Designing a minibinder against guanylate kinase

This site on guanylate kinase from Bombilactobacillus mellifer poses two chemical problems at once. Its helices present nonpolar side chains for a binder to cover, while among and beside them lie glutamines, charged residues and exposed loop backbone, which need new hydrogen-bonding partners if water is displaced. The effects described here derive from computationally predicted structures evaluated at the interface, and neither structures nor outcomes are measured.

Target sequence: MKKIIVLTGTSGVGKTTISHYLAAAYHIPAIITHTTRPPRSQEKNGVDYYFETPASFAQQDLIEQVSYAGYRYGSSIQGLQQAWRHANVASIILDPAGAQKYYERLGQRVLFWFIVADVPVLTQRLQQRGDDAVQLKQRLQSQEFLRDLQVPVTLQSIATIIPNNDWRQTQQQLARLVQPLLAQTD

Starting minibinder, 66 residues: MKKPISEEDFKEFMKEAKEILEKNGVDFKEYEETYKKAFSFYKKEGYSPDVLKKYLEILKILLSKN

Predicted structure:
């Protein structure tokens, strides 16, 4: 059974680090998502995003979508199937609302991973990002930051909690989670 | 078994958050609406008050440093 790992957690817990590690160490690709935003000079279609017109975006079978800064962003069944052509397990970073939509659509194929960090580690990582005082204040007052500090009750029964305080210990836990998944398919 | 967030938990949170923000030169009014919306969500979804304590600790650490 092909699987999709949904990585969630508040800003600073290390979702991107884990996503890159899954690709590099286990060949678990992040899926390519869709946007109506024009590509930046360094970005390529089918690599960074599938860059869509409003019409072609509407034709995608979207699992979830959001609007930001006048543009639309979303992930699709087609994008997921494209990743699954090359790997039996793929990943995506989403907020809990997006994770809920994945679970509703894909059921048992979803592996819901909620990344956490202890307060000293989280605060150190937020300070190291180089945000100025205004940016940090905006993050601390955002509803999204507060909401994502704890796994949603609706997802608690299916969530795997992944502490990301010590990278070596996190890697050991990831190995225990991933090895059975890779063994099931080949 | 942890109890869900109560009105009393939220009142205590708002009082403590106000104190932390104002000690650090931040106007509590800038955060008030966000906290009310977050509490409505947490109460509806049955969250534990532990999330409020974690946030307050983060707020205190990050605002007391630059």
């Amino acid at each position: 059974m092909k699987k999709i790992i949904v990585l969630t957690g508040t800003s600073g817990v290390g979702k991107t680090t884990i996503s890159h590690y899954l690709a590099a160490a286990y060949h678990i690709p992040a899926i390519i998502t869709h946007t109506t935003r024009p590509p930046r000079s360094q970005e390529k279609n089918g690599v960074d995003y599938y860059f869509e017109t409003p019409a072609s975006f509407a034709q995608q079978d979207l699992i979830e979508q959001v609007s930001y800064a006048g543009y639309r962003y979303g992930s699709s069944i087609q994008g997921l199937q494209q990743a699954w052509r090359h790997a039996n397990v793929a990943s995506i970073i989403l907020d809990p609302a997006g994770a809920q939509k994945y679970y509703e659509r894909l059921g048992q194929r979803v592996l819901f991973w909620f990344i956490v960090a202890d307060v000293p580690v989280l605060t150190q990582r937020l300070q190291q990002r180089g945000d100025d005082a205004v940016q940090l204040k905006q993050r601390l007052q955002s509803q999204e930051f507060l909401r994502d500090l704890q796994v949603p009750v609706t997802l608690q029964s299916i969530a795997t909690i992944i502490p990301n305080n010590d990278w070596r210990q996190t890697q050991q836990q990831l190995a225990r989670l991933v090895q059975p998944l890779l063994a099931q398919t080949d | 078994m942890k109890k869900p967030i109560s009105e009393e938990d939220f009142k205590e949170f708002m009082k403590e958050a106000k104190e932390i923000l104002e000690k650090n030169g931040v106007d509590f009014k800038e955060y008030e609406e966000t906290y009310k919306k977050a509490f409505s969500f947490y109460k509806k979804e049955g969250y534990s008050p532990d999330v409020l304590k974690k946030y307050l600790e983060i707020l205190k650490i990050l605002l007391s440093k630059n």

The binder meets the target through its second and third helices and the loop between them. Each candidate carries one or two swaps and is compared with the baseline, the best design so far.

1. The first candidate changes binder glutamate 45 to leucine and tyrosine 55 to phenylalanine. Glu45, in the second helix, grazes target Val153 and Thr154; Tyr55, in the third, hydrogen-bonds to the target's Leu140 backbone and lies against Phe145, Leu146 and Leu149. The pair is predicted to destabilize the complex strongly and is dropped. No reliable binding pose emerges, so contacts cannot explain the result.

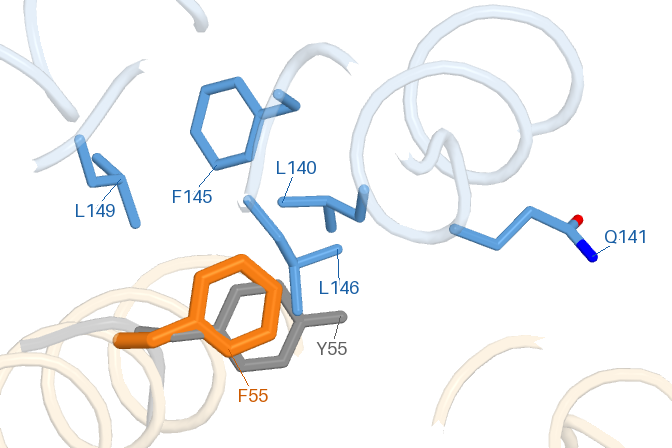
Tyrosine 55 to phenylalanine, overlaid on the earlier pose, with the old side chain gray, the new one orange, and target Leu140, Gln141, Phe145, Leu146 and Leu149 blue. Throughout, dashed lines are the polar contacts of just the one model drawn; a bond that most other predictions lack is treated as absent in the text.

2. Glycine 46 to glutamate alters a binder loop residue that only brushes target Val153. Predicted stability is essentially unchanged, and the baseline stands. Glu46 remains just as peripheral, which probably explains why the added charge matters little.

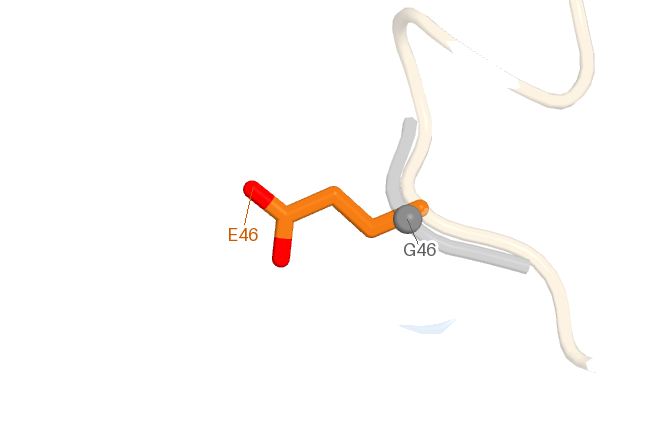
Glycine 46 to glutamate, with no target residue near enough to be drawn.

3. Tyrosine 55 to phenylalanine, now alone, removes the hydroxyl that bonds to the target's Leu140 backbone. The swap is predicted to destabilize the complex and is discarded. Phe55 still rests against target Leu140, Leu146 and Leu149, and binder Tyr35 takes up a bond to Leu140, but binder Lys54 loses its bond to target Ala117. The hydroxyl appears to anchor the third helix in a way that the ring alone cannot.

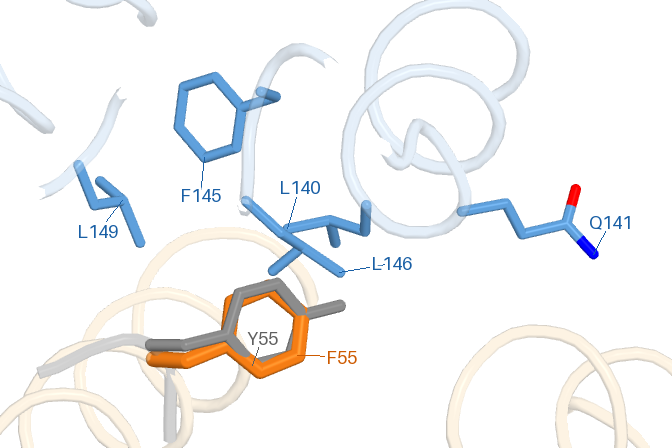
Tyrosine 55 to phenylalanine beside target Leu140, Phe145, Leu146 and Leu149.

4. Tyrosine 35 to phenylalanine removes a hydroxyl from the binder's second helix, where Tyr35 scarcely reaches target Leu146. This candidate is predicted to stabilize the complex and becomes the baseline. Phe35 makes no consistent target contact, so the contacts leave the gain unexplained; an effect on the binder's internal packing is possible.

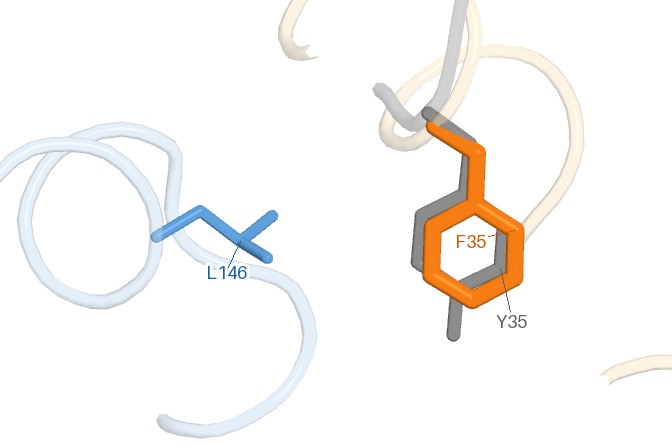
Tyrosine 35 to phenylalanine near target Leu146.

5. In the third helix, the swap is lysine 54 to arginine. Lys54 bonds to the backbone of target Ala117 and lies along Val119 and Leu149. Arginine is predicted to stabilize the complex and is carried forward. It keeps those contacts and adds a bond to the Leu149 backbone, suggesting that its broad guanidinium group, with several hydrogen-bond donors, bridges two stretches of the target chain.

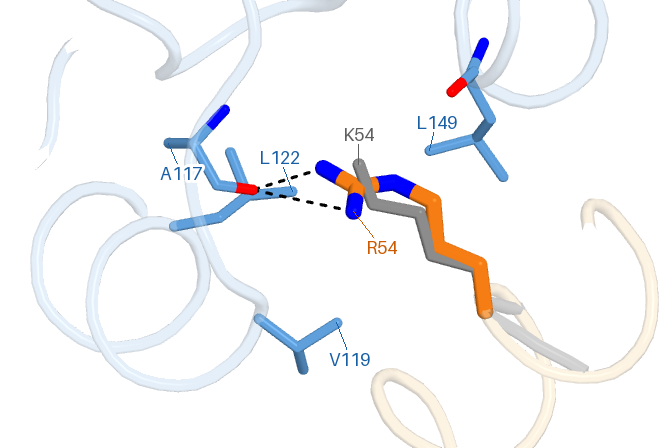
Lysine 54 to arginine among target Ala117, Val119, Leu122 and Leu149.

6. Tyrosine 47 to asparagine shortens a binder loop residue that bonds to the target's Arg147 backbone and covers Gln150 and Pro152. The change is predicted to stabilize the complex and joins the baseline. Asn47 bonds to target Gln150 and to the backbone of Val151 and Val153, while touching Pro152 and Val153. A compact amide, able both to donate and to accept hydrogen bonds, seems well matched to this exposed loop.

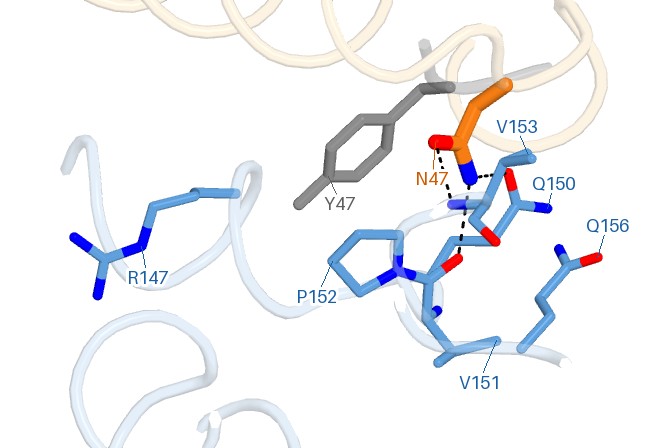
Tyrosine 47 to asparagine with target Arg147, Gln150, Val151, Pro152 and Val153.

7. Valine 26 to isoleucine enlarges a binder loop residue in marginal contact with target Lys137. The complex is predicted to be about as stable as before, so valine stays. Ile26 engages the lysine no further, and its extra carbon presumably finds little to cover.

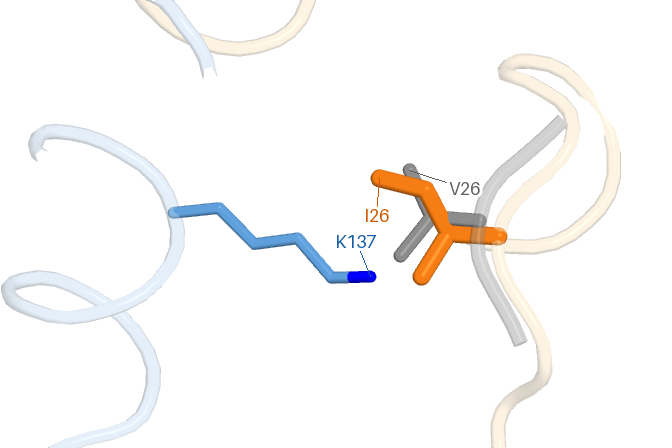
Valine 26 to isoleucine near target Lys137.

8. This candidate combines glutamate 45 to glutamine with glycine 46 to glutamate. In the current baseline, Glu45 contacts target Pro152 and bonds to both the side chain and backbone of Thr154, while Gly46 skims Val153. Together the swaps are predicted to destabilize the complex greatly, and neither is kept. Gln45 retains only the Pro152 contact, and Glu46 stays peripheral. Losing the Thr154 bonds is a plausible cause, although replacing glycine may also matter now that Asn47 is its neighbor.

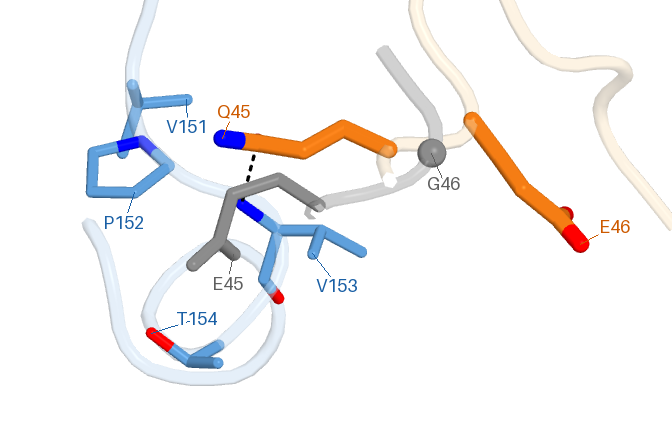
Glutamate 45 to glutamine and glycine 46 to glutamate beside target Val151 through Thr154.

9. Valine 51 to isoleucine adds a carbon where the third helix meets target Leu149 and Gln150. A large destabilization is predicted, leaving the baseline as it is. Ile51 touches the same residues, but binder Phe41 loses target Pro152, and binder Tyr42 loses bonds to the Leu149 and Gln150 backbone. The extra bulk probably disturbs an already close fit.

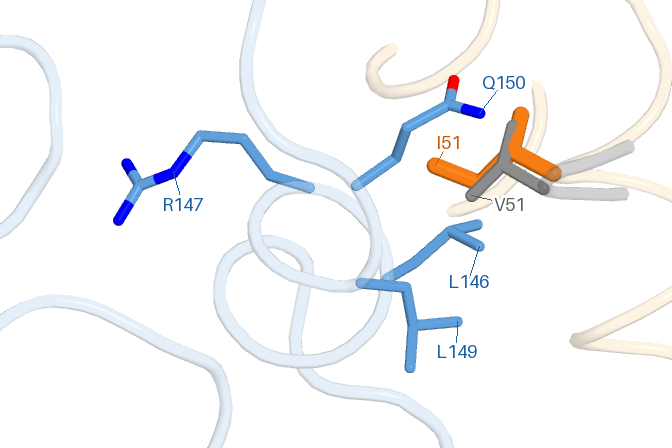
Valine 51 to isoleucine with target Leu146, Arg147, Leu149 and Gln150.

10. Asparagine 47 to glutamine lengthens the binder amide that bonds to target Gln150, Val151 and Val153. This is predicted to destabilize the complex sharply, and asparagine is retained. Of the three bonds, Gln47 keeps only that to Val151, and binder Phe41 and Tyr42 also lose contacts. Since the functional group is the same, reach is the likely difference.

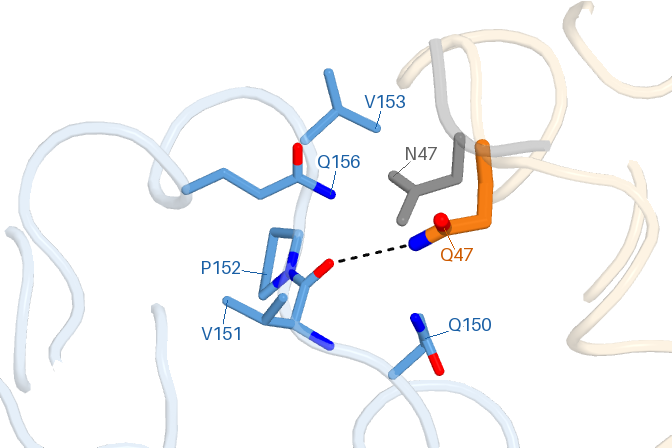
Asparagine 47 to glutamine beside target Gln150 through Val153.

11. Tyrosine 31 to asparagine, in the second helix, accompanies aspartate 50 to leucine, in the third. Tyr31 lies across target Lys137, Leu140 and Gln141, whereas Asp50 hardly meets Gln150. The combination is predicted to destabilize the complex strongly and is set aside. Asn31 bonds to Gln141 but gives up the other two residues, and Leu50 stays marginal. Lost aromatic packing may contribute, but the two swaps cannot be separated.

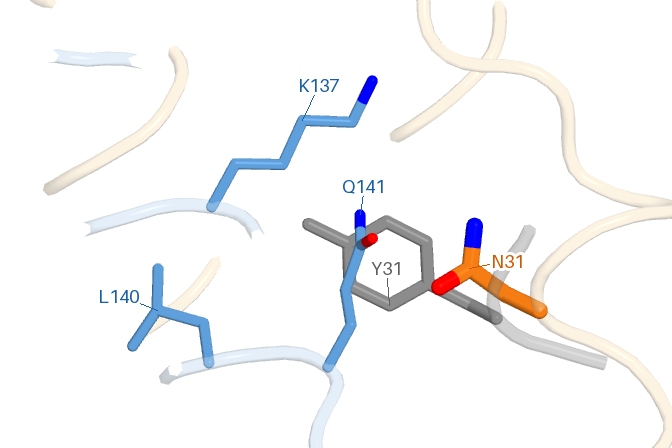
Tyrosine 31 to asparagine with target Lys137, Leu140 and Gln141.

12. Tyrosine 31 to asparagine is next paired with glutamate 45 to glutamine, altering the ring that covers target Lys137, Leu140 and Gln141 and the carboxylate that holds Thr154. The candidate is predicted to destabilize the complex and is not adopted. Asn31 again engages only Gln141, while Gln45 keeps its packing and one Thr154 bond but loses the backbone bond. Either loss could be responsible.

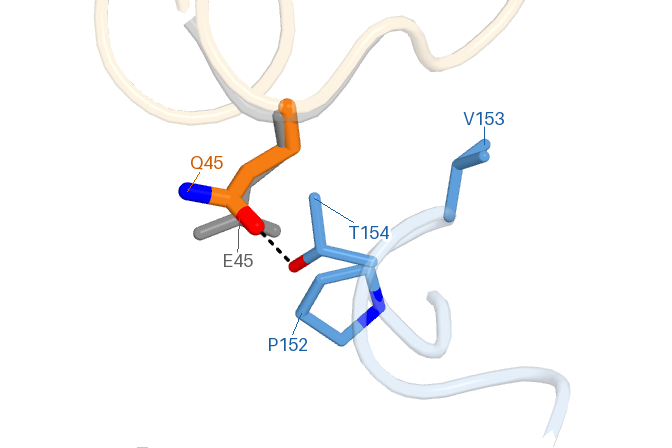
Glutamate 45 to glutamine beside target Pro152, Val153 and Thr154.

13. Late in the third helix, isoleucine 61 to histidine replaces a residue resting on target Thr123. The prediction is a much less stable complex, so isoleucine remains. His61 reaches target Val119 and Pro120 as well as Thr123, yet binder Phe41 and Glu45 lose their packing against target Pro152. The polar ring may gain local contact by shifting the binder at the expense of distant interactions.

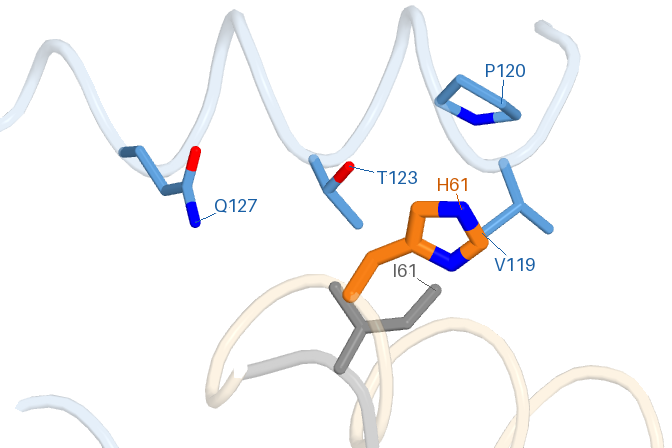
Isoleucine 61 to histidine among target Val119, Pro120, Thr123 and Gln127.

14. Asparagine 24 to tyrosine is combined with threonine 34 to glutamate. Asn24, in the first helix, has no regular target partner; Thr34, in the second, touches target Gln141 and bonds to its backbone. The pair is predicted to stabilize the complex, and both enter the baseline. Tyr24 likewise finds no steady partner, while Glu34 extends along target Gln141, Ser142 and Gln143 and bonds to the Gln143 backbone. This wider contact may outweigh repulsion from nearby target Glu144, but neither swap can be credited alone.

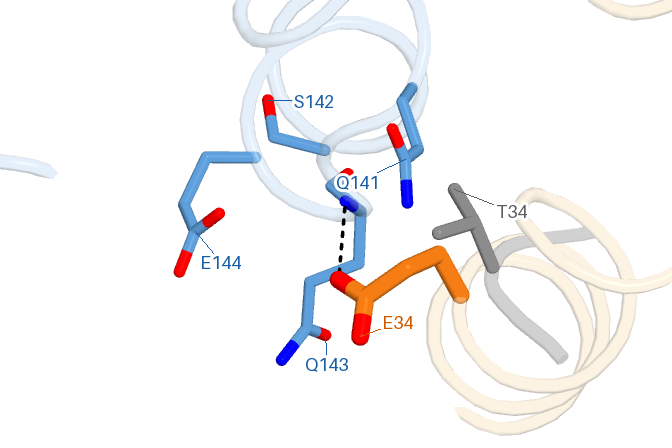
Threonine 34 to glutamate beside target Gln141 through Glu144.

15. Phenylalanine 35 to leucine removes a binder ring in only glancing contact with target Leu146. The swap is predicted to destabilize the complex severely and is dropped. Leu35 has no persistent target contact, and binder Tyr42 loses its bonds to the target's Leu149 and Gln150 backbone. Since phenylalanine outperforms both tyrosine and leucine, a nonpolar ring here may support the interface from within the binder.

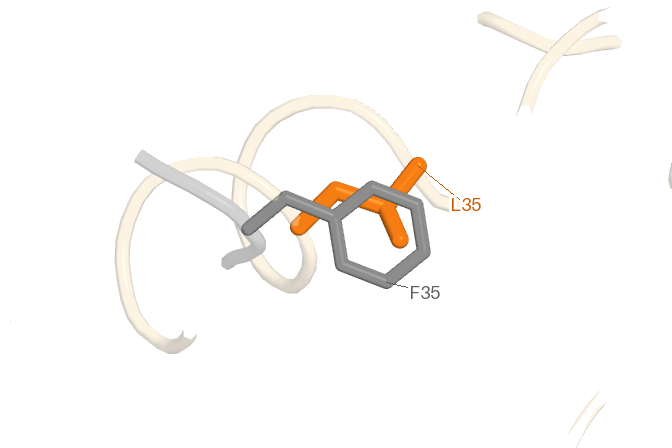
Phenylalanine 35 to leucine, with the old binder overlaid on the new pose and no target residue close enough to show.

16. Asparagine 47 to arginine places a long, charged side chain where the binder loop bonds to target Gln150, Val151 and Val153. Strong destabilization is predicted, and the baseline holds. Arg47 bonds instead to the backbone of target Arg147 and Gln150, abandoning Val151 through Pro152 and Val153. It appears too long for the space that asparagine occupies.

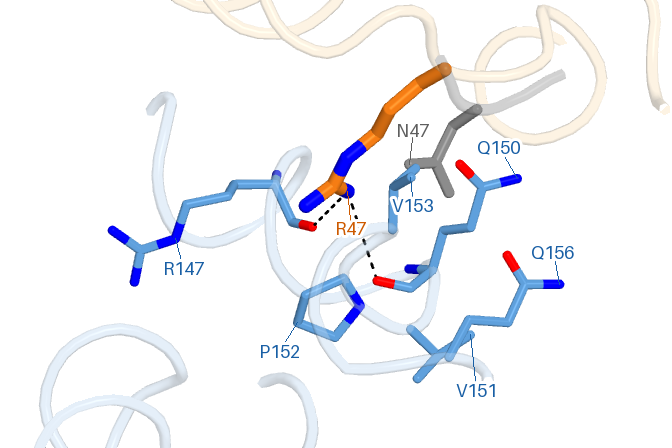
Asparagine 47 to arginine with target Arg147 and Gln150 through Val153.

17. Phenylalanine 41 to leucine is tested together with asparagine 47 to arginine. Phe41, in the second helix, spans target Arg147 and Pro152, and Asn47 engages Gln150 through Val153. These swaps are predicted to destabilize the complex greatly and are discarded. Leu41 reaches only Arg147, while Arg47 again misses Val151 and Val153. Because arginine alone carries a large penalty, the effect of leucine is unresolved.

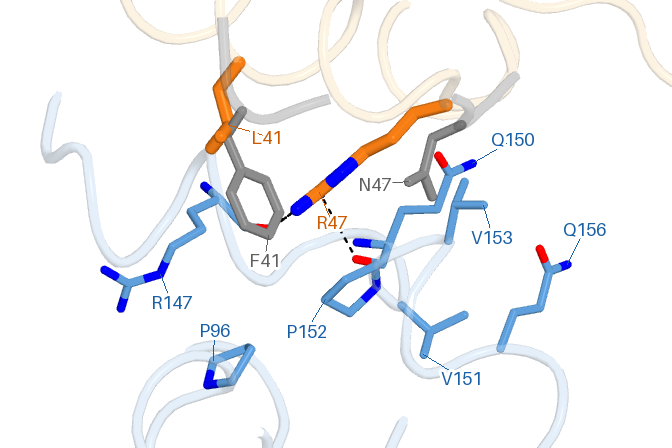
Asparagine 47 to arginine and phenylalanine 41 to leucine with target Arg147 and Gln150 through Val153.

18. Tyrosine 42 to isoleucine replaces a second-helix residue that bonds to the backbone of target Leu146, Arg147, Leu149 and Gln150. It is predicted to destabilize the complex by a wide margin, so tyrosine stays. Ile42 still touches Leu146 and Arg147 but makes none of those bonds. A new bond from binder Ser48 to target Gln150 apparently cannot compensate for the missing ring and hydroxyl.

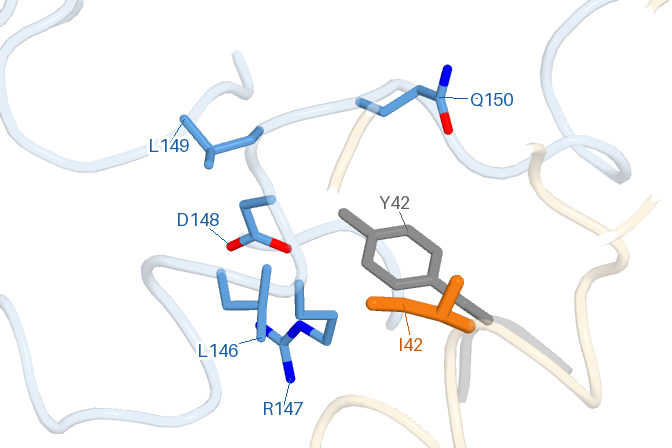
Tyrosine 42 to isoleucine beside target Leu146 through Gln150.

The best design overall is candidate 14, which carries Tyr24, Glu34, Phe35, Asn47 and Arg54. Its interface is modelled with confidence, and its complex is predicted to be far more stable than the starting one.

Final sequence: MKKPISEEDFKEFMKEAKEILEKYGVDFKEYEEEFKKAFSFYKKEGNSPDVLKRYLEILKILLSKN

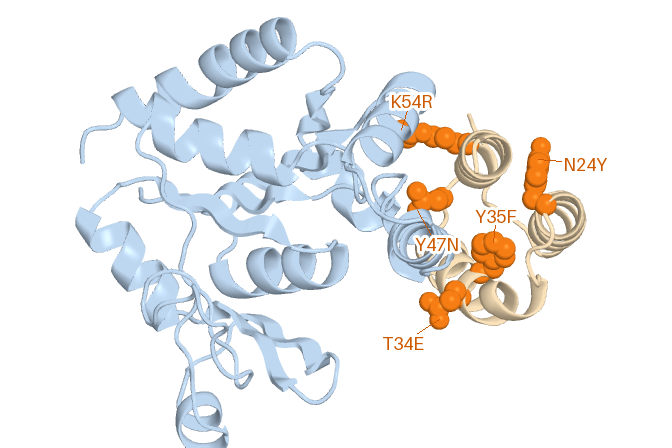
The final complex, with the target pale blue, the binder pale orange and the side chains that differ from the start as orange spheres.

The predictions favor a binder that pairs nonpolar packing with precisely placed hydrogen bonds to the target's backbone. Binder Tyr42 and Tyr55 supply hydroxyl-bearing rings, Asn47 a short amide for the target loop from Gln150 to Val153, and Arg54 a bridge between target Ala117 and Leu149. Alongside them, the models prefer a compact Val51, an aliphatic Ile61 and a supporting nonpolar ring at Phe35. Binder Ile58 and Leu62 cover the target's helices but are untested. Binder Tyr31, Glu34, Phe41 and Glu45 also appear useful, although the evidence comes only from paired swaps.

The predictions disfavor removing the backbone-bonding hydroxyls, lengthening binder residue 47, enlarging Val51 or placing histidine at position 61. Extra contacts at one position are no guarantee of predicted stability, particularly when the binder loses part of its hold on the target loop from Leu149 to Thr154.